# Reading a nanobody interface through side-chain swaps

The target, a DUF6440 domain-containing protein from Peptoniphilus: MFKDKDDKRFIKIFKERAFTESMEILLDTETGVNYLYVGAGYGMGITPLLGPDGKVVVSSQREIENYKERM

The starting binder, a nanobody of 124 residues: QVKLEESGGGSVQTGGSLRLTCAASGRTFSSYSFGWFRQAPGKEREFVSGIGWFLNIPGYADSVKGRFTISRDNAKNTVDLQMNSLKPEDTAIYYCAAGTSPVYSEDPAFYDYWGQGTQVTVSS

Predicted complex (target, then binder):
């Protein structure tokens, strides 16, 4: 979901490809929630990103602003 | 909250090697991403290398690629920077930094905790 005005709600903070597969972390700039997206040849999946503690990763407002400035 | 202590600095000749270690104490080491930054006199602090907690993805500044290797050990709560083929321009104070982003960043503003630094001096 990207807007033409560079006012994107979801931004990619990580992307990696390996052969026919890709992994991305999407940041929802309105909530701070991070999502893990995995693409493979026949399908895709998306889930809230869980940290090593098993909890949903939520970026702080400061982190959101920092990510936006580097895009 | 985490406390960071760098070690392994010192003086070496051009072409030498050093291994820096950042020992982290405190809670939840595995939930932090780490960066190594350096600062030479009269210059701004610059990114050297980083490693995220998501998949332990490493990254390097162009000036150190192929010479430096970052690694982390979640069992020992350490982050290491192996520095090979050292040059005089690598002379600086090296800082370990930690933040909560799943991935490393070249921007020091992404890191909330900083060590006191360790001096690396590379002579001709």

The site combined strand residues of the target (Ile13, Phe14, Glu16, Met23, Ile25, Leu36), loop residues (Leu49, Gly51, Pro52, Val57) and a polar helical stretch (Arg62, Glu63, Asn66, Tyr67, Arg70). The nanobody's CDR1 met the loop, CDR2 covered loop and strands, and CDR3 reached from the strands to the helix. Numbering runs sequentially along each chain, without an antibody scheme.

All structures here were computed, and every verdict on binding came from a prediction rather than a measurement. Each variant was compared with the parent sequence, the highest-ranked design at that point.

## F54N

F54N was predicted to diminish binding sharply. The binder's Phe54, in CDR2, had rested among the target's Phe14, Met23, Ile25, Leu36 and Leu49, and with asparagine the complex could not be modelled reliably. A small polar amide probably could not replace an aromatic ring on so hydrophobic a surface. Phe54 stayed.

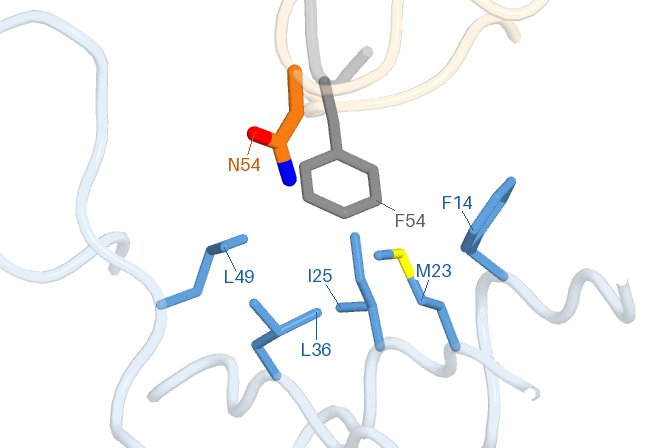
F54N, laid onto the earlier design's pose beside target Phe14, Met23, Ile25, Leu36 and Leu49, with the old side chain gray, the new one orange and target residues blue. The close-ups each come from a single predicted structure, whose polar contacts are dashed; some don't hold up in repeat predictions, and the text doesn't count them.

## T28G/D107L

With T28G/D107L the modelled interaction got stronger. In CDR3, Asp107 had only grazed the target's Arg70, whereas leucine lay against it. Position 28, in CDR1, made no lasting contact as either residue, and the binder's Trp53 lost its contact with target Leu49.

Arginine has a hydrocarbon stem beneath its charged tip, so it can suit a nonpolar neighbor. That made Leu107 a plausible source of the gain, although neither swap was tested alone. Both entered the parent sequence.

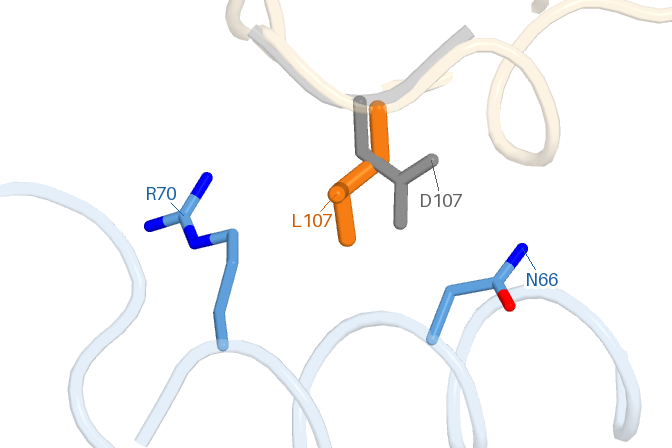
D107L beside the target's Asn66 and Arg70.

## S30P/P102M

The calculation strongly disfavored S30P/P102M. Ser30 in CDR1 had brushed the target's Pro52, and Pro102 in CDR3 had nestled against its Ile25 and Leu49. The variant gave no trustworthy complex to inspect. Proline restricts the backbone, so adding one and removing another could have disturbed either loop. Neither swap was kept.

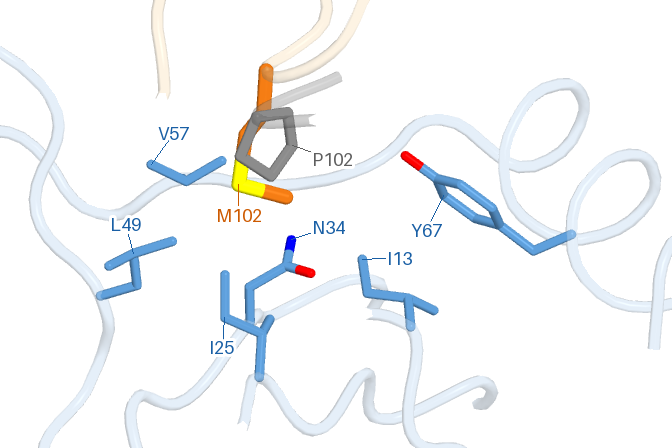
P102M among target residues including Ile13, Ile25, Leu49 and Tyr67.

## F110M

F110M scored above the parent sequence and replaced it. Phe110 in CDR3 had leaned on the target's Asn66, Tyr67 and Arg70. Methionine kept Asn66 and Tyr67 but exchanged Arg70 for Glu63. Nearby, the binder's Leu107 gained contact with Asn66, while its Ala109 lost a backbone hydrogen bond to that residue. A flexible nonpolar chain may have fitted the helix more closely than a rigid ring.

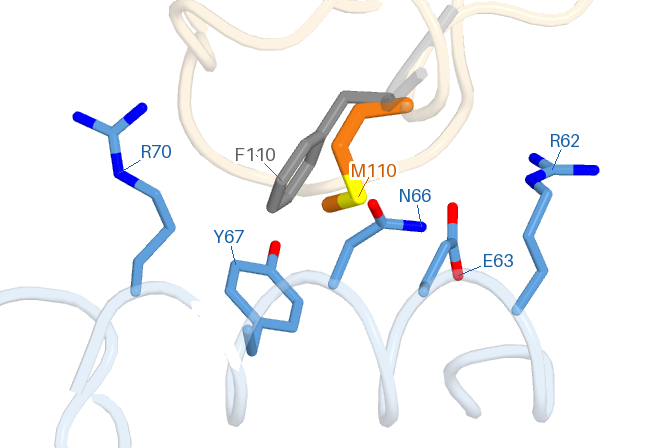
F110M with the target's Arg62, Glu63, Asn66, Tyr67 and Arg70.

## D112G

D112G left predicted binding about where it was. Asp112 in CDR3 had formed a salt bridge with the target's Arg62. Glycine made no persistent contact, and the backbone hydrogen bond from the binder's Ala109 to Arg62 disappeared too. These links apparently contributed little, as can happen when water competes for polar groups. The parent sequence retained Asp112.

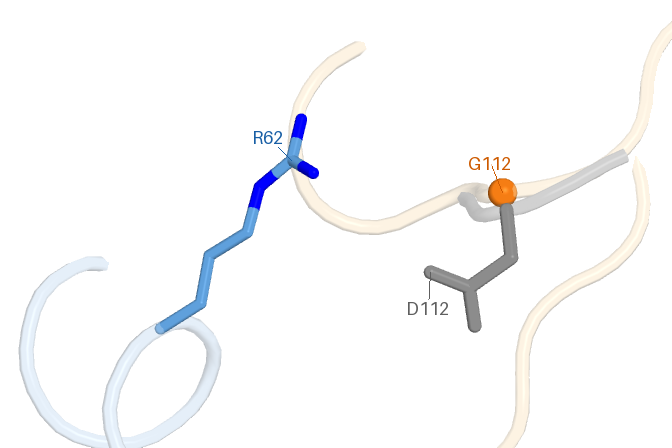
D112G next to the target's Arg62.

## D112W

The calculation had no real preference between D112W and the parent sequence. Tryptophan gave up the salt bridge and instead spread over the target's Arg62 and Glu63. Since glycine and tryptophan fared alike, side-chain size seemed to matter little at this position. The swap was not carried forward.

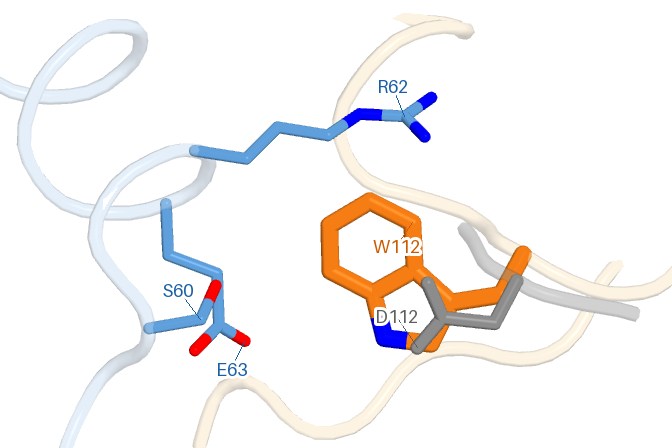
D112W alongside the target's Ser60, Arg62 and Glu63.

## P102L/L107E

P102L/L107E scored far below the parent sequence. Leu102 lost proline's contacts with target Ile25 and Leu49 and made a backbone hydrogen bond to Tyr67. Glu107 only skimmed Asn66, where leucine had covered both Asn66 and Arg70.

The changes spread further. The binder's Phe54 lost target Leu36, Val103 lost Phe14, and Ser101 lost its hydrogen bond to Tyr67. New contacts from the binder's Ser30 to Pro52, Leu55 to Phe14 and Met110 to Arg62 evidently did not compensate. The pattern suggested a shifted fit, for which either swap could have been responsible, and both were dropped.

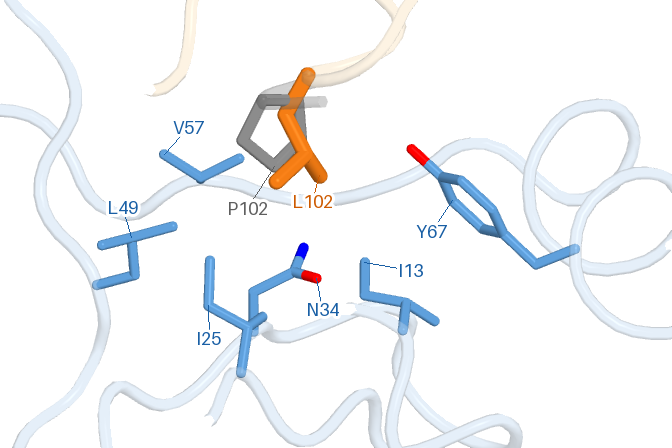
P102L amid target residues including Ile13, Ile25, Leu49 and Tyr67.

## M110E

M110E made the modelled interaction much weaker. Glutamate kept contact with the target's Asn66, hydrogen-bonded to it and formed a salt bridge with Arg70, but it lost methionine's contacts with Glu63 and Tyr67. Both phenylalanine and methionine had reached Tyr67, so nonpolar contact with that ring was probably worth more than the new polar bonds. Stripping water from a carboxylate is also costly. Met110 remained.

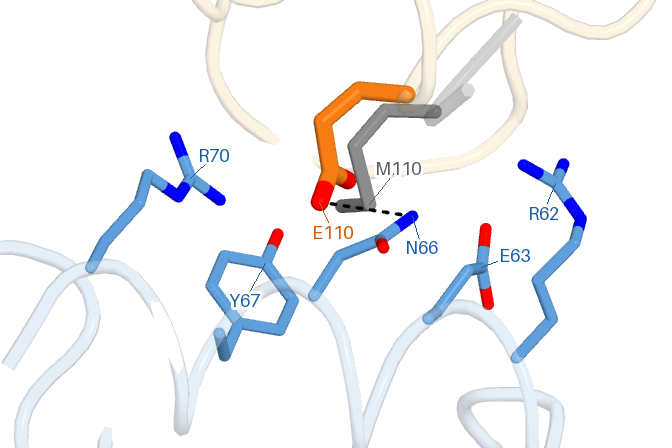
M110E facing the target's Arg62, Glu63, Asn66, Tyr67 and Arg70.

## I57R

I57R was predicted to boost binding. Ile57 in CDR2 had touched the target's Phe14, and arginine preserved that contact while adding a salt bridge to Glu16. The binder's Ser30 also settled against target Pro52, and its Leu55 against Phe14. Arginine likely suited this spot because its long stem could serve the aromatic ring while its positive tip reached the neighboring acid. It became part of the parent sequence.

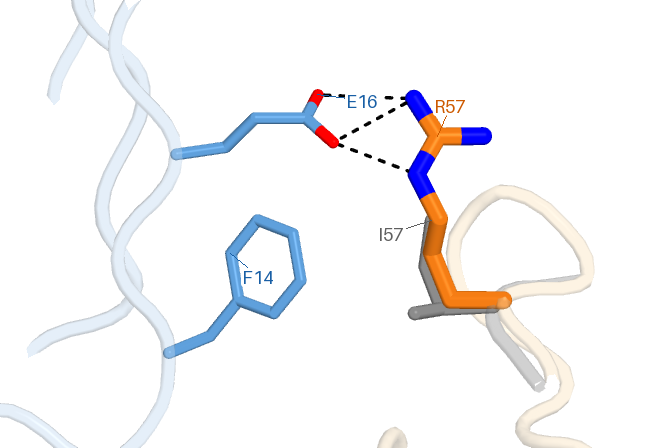
I57R beside the target's Phe14 and Glu16.

## S30G

S30G made no appreciable difference to the modelled interaction. Serine had sat against the target's Pro52, and glycine, with no side chain, hardly reached it. This CDR1 contact therefore appeared to be a minor one. Ser30 was retained.

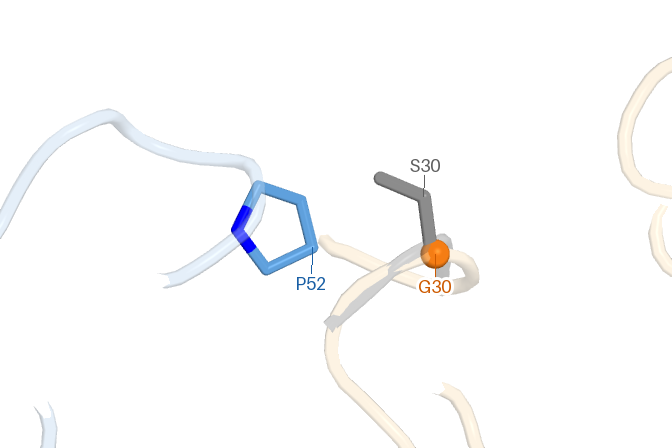
S30G near the target's Pro52.

## L55F/Y111D

L55F/Y111D was heavily disfavored by the calculation. Leu55 in CDR2 had lain against the target's Phe14, while Tyr111 in CDR3 had only a glancing contact with Arg62. No dependable binding geometry emerged for the variant. A larger ring at 55 might have crowded the interface, or losing Tyr111 might have removed support for CDR3, but these possibilities could not be separated. The parent sequence was unchanged.

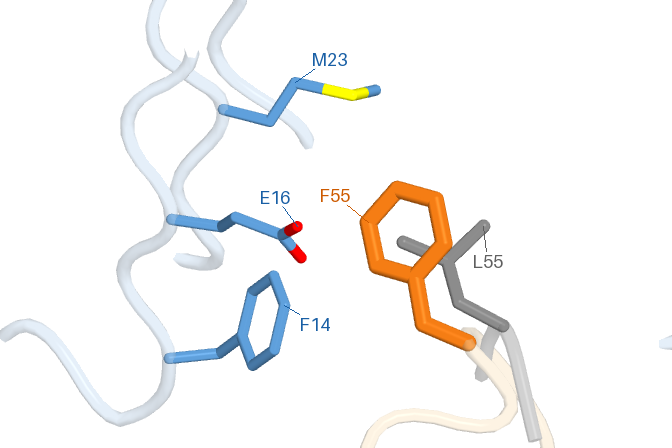
L55F with the target's Phe14, Glu16 and Met23.

## P102R

Predicted binding fell steeply with P102R. Pro102 had been tucked against the target's Ile13, Ile25 and Leu49, and the arginine variant could not be placed with confidence. This swap came alone, so it showed that a change at 102 was enough to cause a large predicted loss. Methionine and leucine had also appeared in poorly scoring pairs, which hinted that proline's compact shape and backbone constraint mattered beyond hydrophobicity. Pro102 stayed.

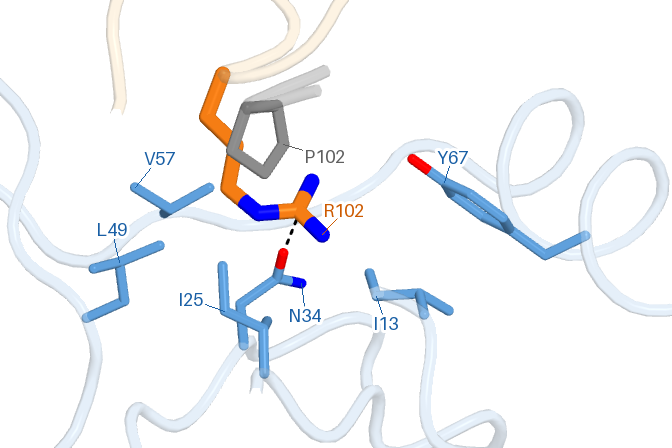
P102R surrounded by target residues including Ile13, Ile25, Leu49 and Tyr67.

## R57K/D112L

R57K/D112L scored roughly level with the parent sequence. Lysine reproduced arginine's contact with target Phe14 and its salt bridge to Glu16, consistent with a preference for a long, positive side chain. Leu112 scarcely met Arg62, giving up aspartate's salt bridge but also removing a negative charge near target Glu63. The binder's Ser30 slipped off Pro52. Neither swap was adopted.

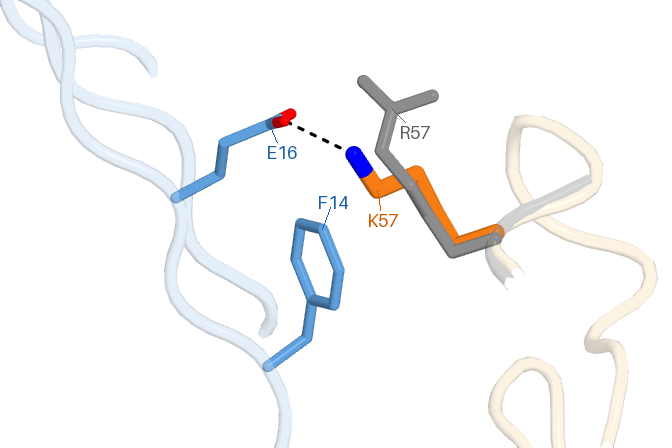
R57K next to the target's Phe14 and Glu16.

## L55H/A109D

The modelled interaction became far weaker with L55H/A109D. His55 kept leucine's contact with target Phe14 and added a hydrogen bond to Glu16, while Asp109 in CDR3 kept alanine's backbone hydrogen bond to Arg62. These contacts did not explain the decline. Both swaps put polar groups in place of nonpolar ones, which may have carried a desolvation cost, but neither was isolated. Leu55 and Ala109 were retained.

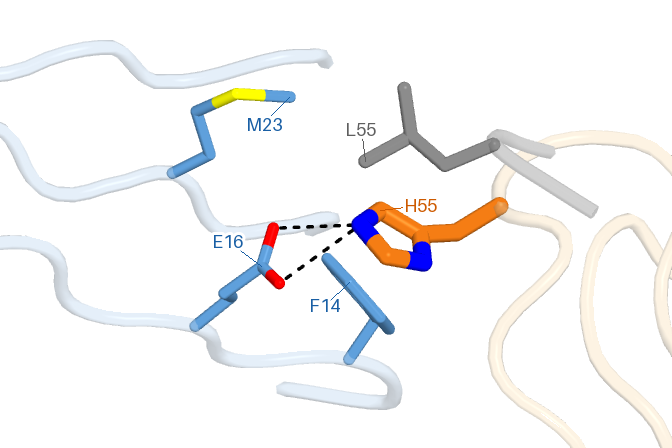
L55H alongside the target's Phe14, Glu16 and Met23.

## M110E in the Arg57 background

M110E, now made in the parent sequence carrying Arg57, was again predicted to diminish binding greatly. Glutamate touched the target's Asn66 and paired with Arg70, but lost Glu63 and Tyr67. The binder's Asp112 no longer sat close to the like-charged Glu63, yet that did not rescue the variant. The repeated result supported the inference that position 110 preferred a nonpolar side chain, and methionine was kept.

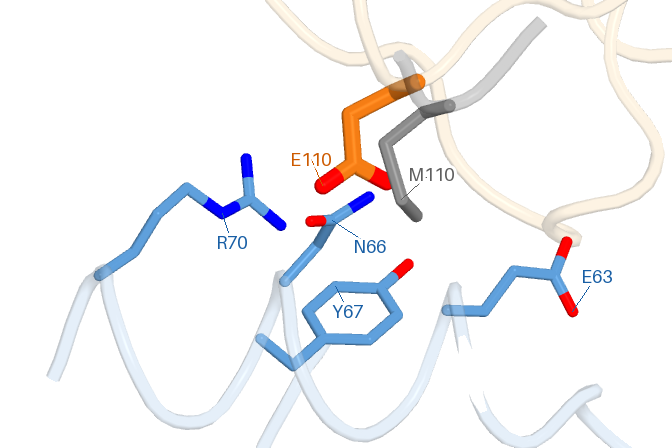
M110E near the target's Glu63, Asn66, Tyr67 and Arg70.

## L107K/D112Y

L107K/D112Y was predicted to bind about as well as the parent sequence. Lys107 traded leucine's contacts with target Asn66 and Arg70 for a hydrogen bond to the Asn66 backbone and a salt bridge with Glu69. Tyr112 replaced aspartate's salt bridge with hydrogen bonds to target Ser60 and Glu63, and rested on Arg62 and Glu63. The new bonds may simply have offset what was lost. The pair was not carried forward.

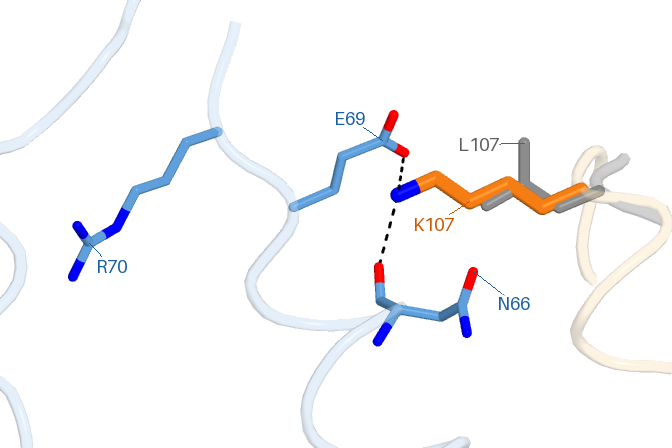
L107K beside the target's Asn66, Glu69 and Arg70.

## The resulting design

The best design overall carried T28G/I57R/D107L/F110M. It scored far above the starting nanobody, and its interface was predicted with confidence.

Its sequence: QVKLEESGGGSVQTGGSLRLTCAASGRGFSSYSFGWFRQAPGKEREFVSGIGWFLNRPGYADSVKGRFTISRDNAKNTVDLQMNSLKPEDTAIYYCAAGTSPVYSELPAMYDYWGQGTQVTVSS

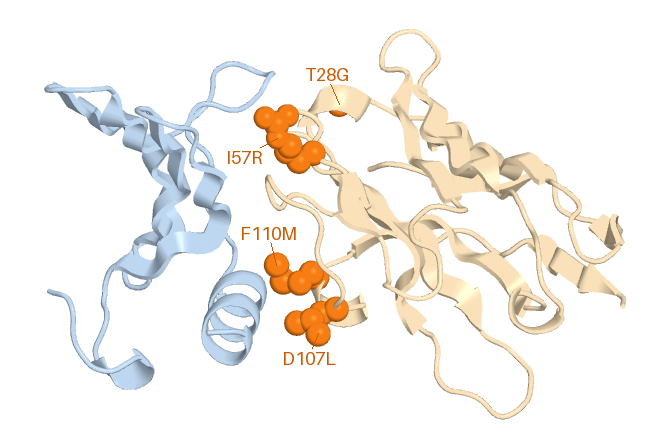
The whole final complex, with the target pale blue, the binder pale orange and side chains that differ from the start as orange spheres.

## What this target wants from a binder

The predictions favored a hydrophobic center, with the binder's Phe54 on the target's Phe14, Met23, Ile25, Leu36 and Leu49, and its compact Pro102 against Ile13, Ile25 and Leu49. Around these, Leu55 and Val103 met target Phe14, Trp53 covered the loop around Pro52, and Thr100 and Ser101 hydrogen-bonded to Glu63 and Tyr67. None of those surrounding residues was varied alone.

At binder position 57, the calculation favored a long, positive side chain spanning target Phe14 and Glu16. At 110 it favored a nonpolar one reaching Tyr67, with methionine above phenylalanine. Leucine at 107 was part of a favored pair, and lysine was tolerated in another. Position 112 accepted very different side chains, and position 30 accepted glycine.

The predictions argued against a small polar residue at 54, replacing the proline at 102, and glutamate at 110, with more tentative warnings from paired swaps at 55, 109 and 111. A new salt bridge was favored where it preserved the existing nonpolar contact, as at 57, and disfavored where it displaced such contact, as at 110.